Designing a minibinder against dUMP phosphatase

The target is dUMP phosphatase from Enterobacterales.

Target sequence: MIKQFDCILFDADETLFEFDAYIGLNKMFAQHGITFSLEDYQNYQALNKPLWTAYQQHEIDAEQLKTRRFDPWAKVLNLPASTLNQQFLASMAEICQPLPGAKALLEAIAPHVRIGIITNGFADLLHARLASTGFGDYFQVLTISEQFGLAKPAPEIFQHTLEQLEGCQPERTLMVGDTPESDIAGGINAGMKTCWLDHGDKTLPETIKPDWQVSTLSALQALLV

Starting binder sequence: RVAALYKYIKNPPEYKRFSRRKRKNLKFIFDKYERLGVDPDEPFEKFEKLVMEFLDDPDGDEV

This is the structural model for those sequences.
């Protein structure tokens, strides 16, 4: 199956790398001697989710998002919110593991295709994960919505990524991701083939039809190679 | 009561499945409770409700 592709593009969070804000927050707050409760996490997400919506609608920038979600704790701890954000992203990078099968998949496909990342996540977190895992050399392009200025599923971020991969045509490109509304819808609208990585935690809308669906990266490798 | 809840969540009914991330979070939550003895969110009914709400919430990639 890999012969039909010149390029394979991946989402980062919960596609190649684990993403766990709950454990990351617990780890960061433990450094301050704080037992971060489930209620604290619920309160965090009550701030964080609207800030992400505002960020995706271009009402705030990434720095405002990163800091404002920590404003209550910055006051309690008498620290800059930017310091708490830096410590949180460091804790996230420390707990970051490649998803099962990620390294084997990347090694198996690298001789055959060019590989890229398209992420709606933060640049500093992605680069920290690439450094900690040693995965950086697999990727010919890293496209990050924070730096590009538009997020998935906007067609412009997919088109920009292909332009950086000179000679890659949409119809010979596979987009792999775990989020139907951004990764799969965005890949389809860009004219790409798509593979949904189904962790069992999301619902596939009836209007979004991926070309392939797998539950593990090892299953994706078996389809491709 | 805590042990019974944990045993149930580790072996959920067939119609419920937990992602790899939620299973890891479950282990983390109950290892913390076992070490500390009491979640700061007491009483137990509140803790159980928060655990079930956490597990039923869709996993997000945005943070």
């Amino acid at each position: 199956m890999i012969k039909q592709f010149d390029c394979i593009l991946f989402d980062a969070d919960e596609t190649l790398f684990e993403f766990d804000a709950y454990i990351g927050l617990n780890k960061m707050f433990a450094q301050h001697g704080i037992t971060f409760s489930l209620e604290d996490y619920q309160n965090y997400q009550a701030l964080n989710k609207p800030l992400w919506t505002a960020y995706q609608q271009h009402e705030i920038d990434a720095e405002q998002l990163k800091t404002r979600r920590f404003d209550p704790w910055a006051k309690v701890l008498n620290l800059p919110a930017s310091t708490l954000n830096q410590q949180f992203l460091a804790s996230m990078a420390e707990i970051c593991q490649p998803l099962p099968g990620a390294k084997a998949l990347l090694e198996a496909i690298a001789p055959h295709v060019r590989i890229g990342i398209i992420t709606n996540g933060f640049a500093d977190l992605l680069h920290a994960r690439l450094a900690s895992t040693g995965f950086g050399d697999y990727f010919q392009v890293l496209t990050i919505s924070e730096q590009f200025g538009l997020a998935k599923p906007a067609p412009e971020i997919f088109q920009h990524t292909l332009e950086q991969l000179e000679g890659c045509q949409p119809e010979r490109t596979l987009m792999v991701g775990d989020t139907p509304e951004s990764d799969i819808a965005g890949g389809i609208n860009a004219g790409m083939k798509t593979c949904w990585l189904d962790h069992g935690d999301k619902t596939l809308p009836e209007t979004i039809k991926p070309d392939w669906q797998v539950s593990t990266l090892s299953a994706l490798q078996a389809l491709l190679v | 009561r805590v042990a019974a809840l944990y045993k149930y969540i580790k072996n959920p009914p067939e119609y419920k499945r937990f992602s790899r991330r939620k299973r890891k979070n479950l282990k983390f939550i109950f290892d913390k409770y076992e070490r500390l003895g009491v979640d700061p969110d007491e009483p137990f009914e509140k803790f159980e409700k928060l655990v079930m709400e956490f597990l039923d919430d869709p996993d997000g990639d945005e943070v």

All structures and binding outcomes here are computational predictions, and none has been measured.

What does E62Y do in the binder's C-terminal tail? The mutant is about as good a predicted binder as the starting design, which remains the current lead. Glutamate and tyrosine both rest against the target's Trp52, so an aromatic ring seems to add little here.

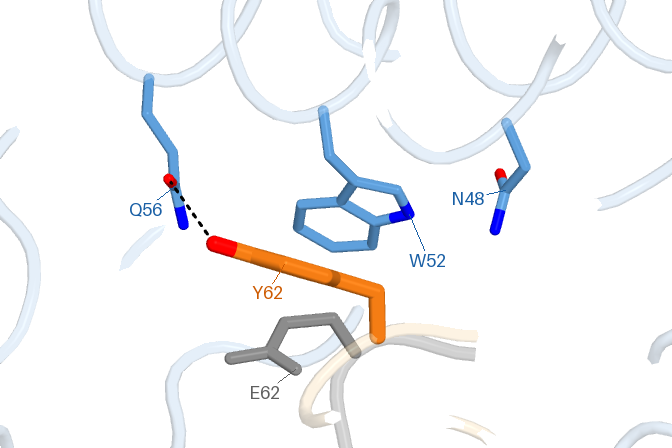
E62Y near target Asn48, Trp52 and Gln56, with the old side chain gray, the new one orange and target residues blue. These views use one predicted model apiece and draw its polar contacts as dashes; only those that persist from model to model count as bonds in the text.

What happens with R21F and K24H together in the binder's third helix? The pair makes a poorer predicted binder and is dropped. In the current lead, Arg21 forms a salt bridge with target Asp201 and lies against Glu14 and Asp20, while the binder's Lys24 pairs with target Glu18. The mutant cannot be placed reliably. Removing positive charge beside this acidic patch is a likely cause, though neither mutation can be singled out.

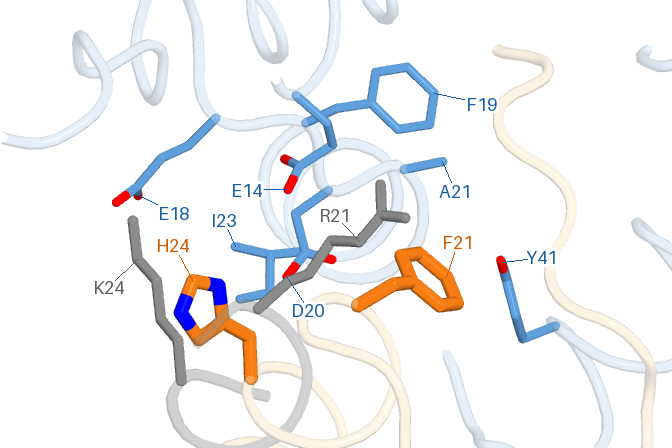
R21F and K24H among target residues including Glu14, Glu18 and Asp20.

How does P12T, in a binder loop, fare? It gives a far better predicted binder, which becomes the current lead. Neither proline nor threonine makes steady contact with the target, but elsewhere the binder's Tyr33 now lies against target Leu38 and hydrogen-bonds to its backbone. Replacing the rigid proline may let the binder settle differently, although local contacts do not explain the gain.

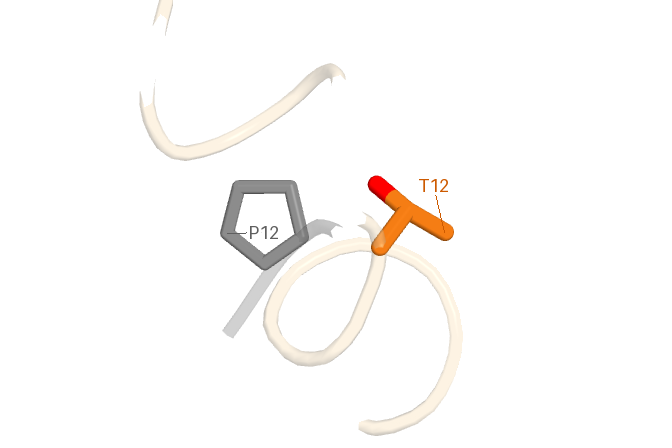
P12T, with no target residue near enough to be drawn.

What about K24R in the third helix, combined with E62L in the tail? This mutant is a better predicted binder, and both mutations join P12T in the current lead. Where Lys24 formed a salt bridge only with target Glu18, arginine's broad charged group also reaches Glu14 and Asp20. Leu62 keeps the contact with target Trp52 and adds one with Lys49. The richer charge pairing is a plausible explanation, but this comparison does not separate the mutations.

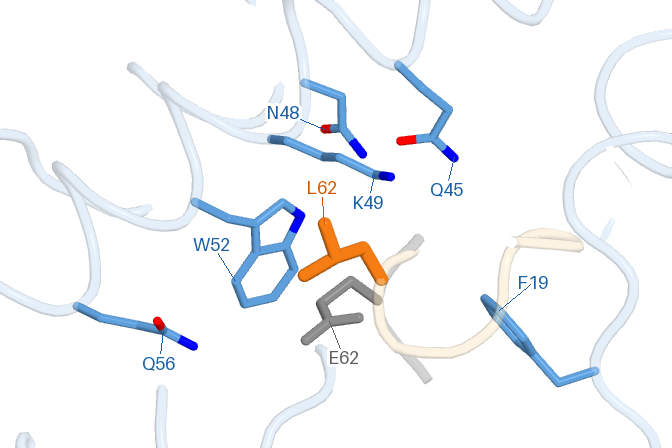
E62L with nearby target residues, including Lys49 and Trp52.

How does V63P, at the tip of the tail, compare? The result is a far poorer predicted binder and is discarded. Val63 nestles among the target's hydrophobic Phe19, Phe88, Phe122 and Leu125, while its backbone hydrogen-bonds to target Asn48 and Arg69. The mutant's binding position is uncertain. Proline restricts the backbone and lacks an amide hydrogen, which probably spoils this fit.

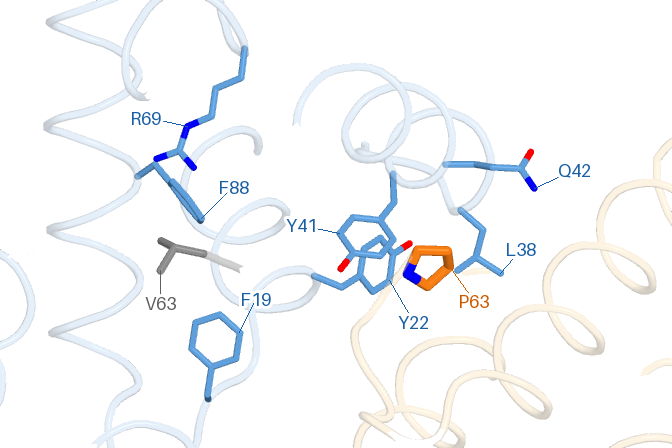
V63P laid onto the earlier design's pose, with target residues including Phe19, Arg69 and Phe88.

Does K32Q in the third helix change anything? It leaves a comparable predicted binder, so Lys32 stays. Like lysine, glutamine hydrogen-bonds to target Tyr22, Asn26 and the backbone of Phe36, and the binder's Leu36 gains a contact with target Thr35. Hydrogen bonding appears to matter more than charge at position 32.

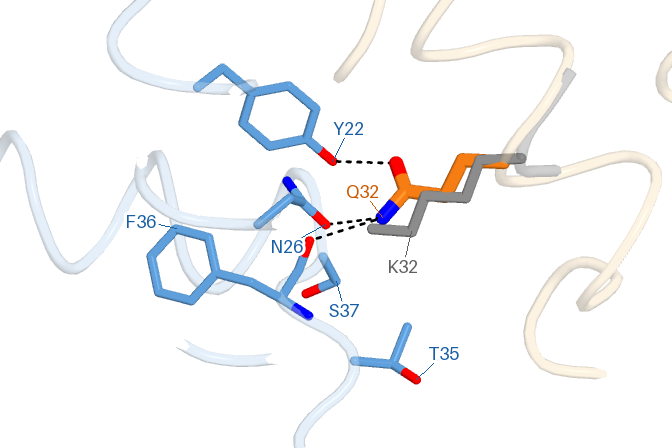
K32Q beside target Tyr22, Asn26 and Phe36.

What comes of R17K in the second helix? The mutant is neither a better nor a poorer predicted binder, and it is not kept. Both side chains are positive and only graze target Gly200, so the interface has little to gain or lose.

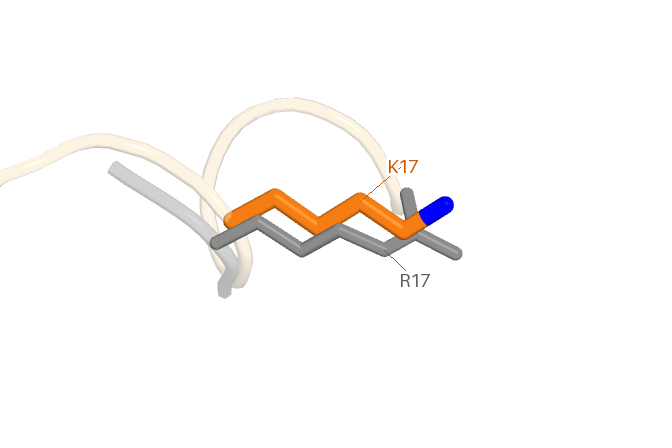
R17K, with no target residue close enough to show.

And R24Y in the third helix? A far poorer predicted binder results, so the current lead keeps Arg24. Tyrosine is uncharged and cannot replace the salt bridges to target Glu14, Glu18 and Asp20, and no dependable model of the complex emerges. Together with the earlier lysine and histidine variants, this suggests that the acidic patch favors a positive side chain here.

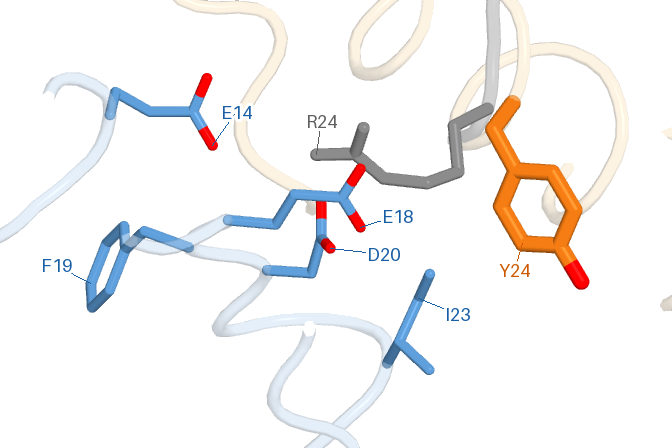
R24Y overlaid on the earlier design's pose, near target Glu14, Glu18 and Asp20.

What if L62G removes a side chain from the tail? The design is about as good a predicted binder as before, and Leu62 is retained. Leucine lies against target Lys49 and Trp52, whereas glycine only brushes Phe19, Asn48 and Trp52. The binder's Val63 also loses its backbone hydrogen bond to target Asn48. These contacts seem dispensable, which hints that K24R supplied the earlier joint gain.

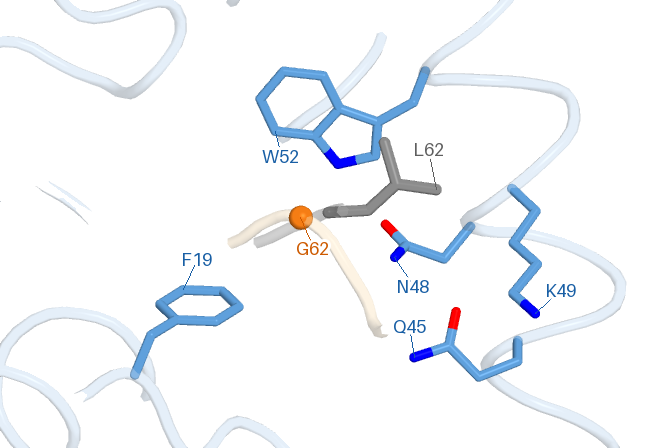
L62G near target Phe19, Asn48, Lys49 and Trp52.

How do K32Q and V63P behave in combination? They produce a far poorer predicted binder, and neither is carried forward. Of its former hydrogen bonds, position 32 keeps only that to target Asn26. Pro63 still meets target Phe19, Phe122 and Arg69 and now touches Trp52, but loses Phe88, Leu125 and Asn48. The binder's Tyr33 also stops packing against target Leu38. Given how each mutation fares alone, proline is the likely cause.

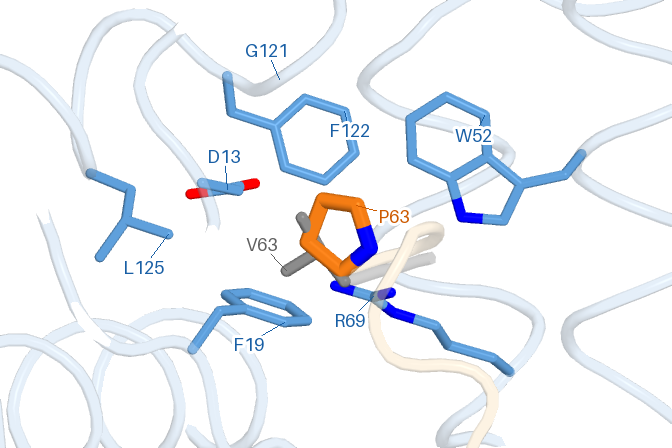
V63P among target residues including Phe19, Trp52, Arg69 and Phe122.

What is the effect of D59E in the tail? This is a similar predicted binder, and the current lead stands. Aspartate skims target Gln45, and the longer glutamate skims Lys49 instead, while the binder's Leu62 loses its contact with that lysine. Position 59 appears to be peripheral.

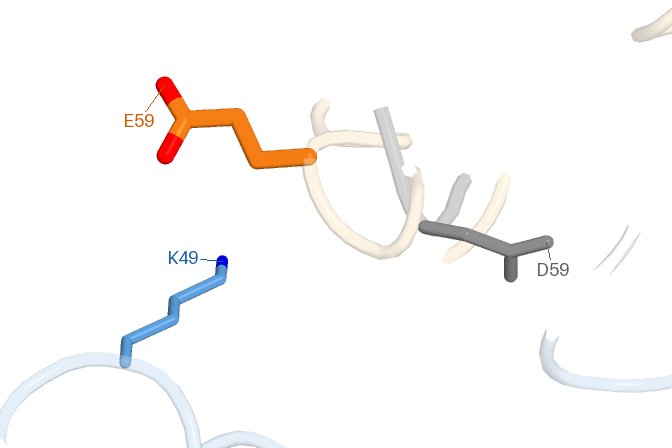
D59E beside target Lys49, with the old binder laid onto the new pose.

Where does K22Y in the third helix leave the design? It becomes a far poorer predicted binder, so the mutation is dropped. The binder's Lys22 has only a glancing contact with target Asp201, and the tyrosine finds no lasting partner. These contacts do not explain so large a change, though losing positive charge near an acidic surface might contribute.

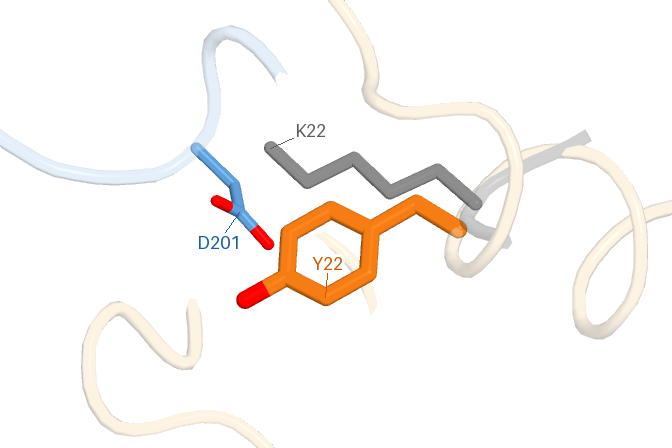
K22Y with target Asp201.

What follows from N25Q in the third helix plus D57E in the tail? The mutant is a poorer predicted binder and is set aside. Gln25 preserves asparagine's hydrogen bond to target Asp20 and adds packing there, but Glu57 loses the salt bridge that aspartate made with target Lys49. Among other shifts, like charges approach each other: binder Arg21 nears target Lys202, and binder Asp59 nears target Asp201. The longer side chains may disturb the fit, but their separate roles are unresolved.

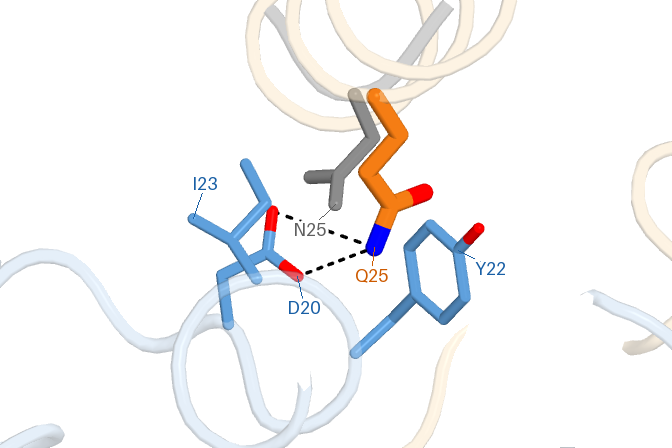
N25Q next to target Asp20, Tyr22 and Ile23.

How does F28L in the third helix turn out? It yields a poorer predicted binder, and Phe28 stays. The ring spans target Tyr22, Ile23 and Asn26, whereas leucine reaches only Ile23. Neighboring binder residues gain some packing, but Arg24 loses its salt bridge to target Glu14, and the binder's Arg20 leaves target Pro100. The broad aromatic face probably helps seat this helix.

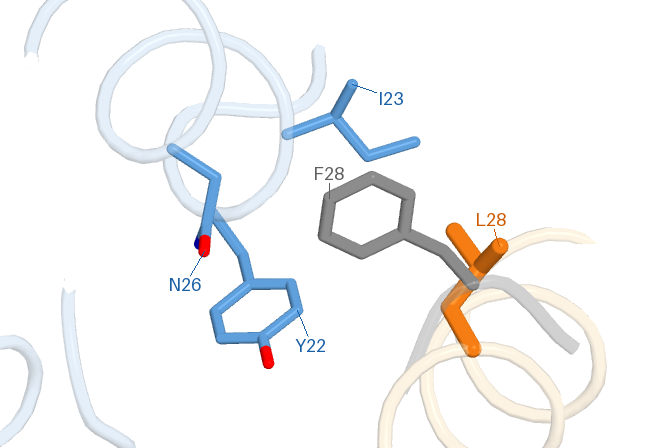
F28L against target Tyr22, Ile23 and Asn26.

What do D61N and V63P do together in the tail? The mutant is a far poorer predicted binder, and the current lead takes neither mutation. The binder's Asp61 forms a salt bridge with target Lys202, which neutral asparagine cannot make, and proline again replaces the valine that sits among target Phe19, Phe88, Phe122 and Leu125. How this mutant meets the target cannot be modelled with confidence. Since V63P causes a large drop alone, it may account for this one too, leaving the effect of D61N unknown.

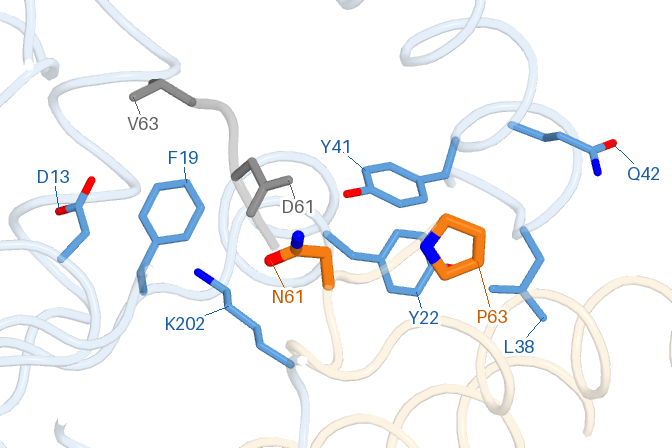
V63P and D61N laid onto the earlier design's pose, with target residues including Asp13, Phe19 and Lys202.

Which design is best overall? The one carrying P12T, K24R and E62L, a far better predicted binder than the start, with a confidently modelled interface.

Its sequence: RVAALYKYIKNTPEYKRFSRRKRRNLKFIFDKYERLGVDPDEPFEKFEKLVMEFLDDPDGDLV

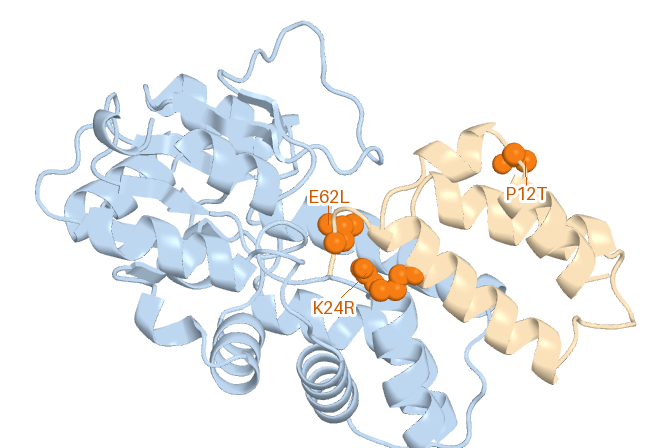
The whole final complex, with the target pale blue, the binder pale orange and side chains that differ from the start as orange spheres.

What does this target want from a binder? The predictions favor positive side chains at binder positions 20, 21 and especially 24, facing the target's acidic Glu14, Glu18, Asp20 and Asp201. They favor an aromatic ring at binder position 28, a hydrogen-bond donor at 32, valine at 63 for the target's hydrophobic pocket, and threonine over proline at 12, away from the interface. In the model, the binder's Ile29, Tyr33, Phe47, Leu50 and Phe54 cover target Leu38, and binder Asp57 and Asp61 pair with target Lys49 and Lys202, though none of these is tested alone.

Binder positions 17, 59 and 62 tolerate the substitutions tried. The predictions argue against proline at 63, leucine at 28, lengthening residues 25 and 57 together, and trading the positive residues at 21, 22 and 24 for aromatic ones, with the evidence at 21 coming only from a double mutant.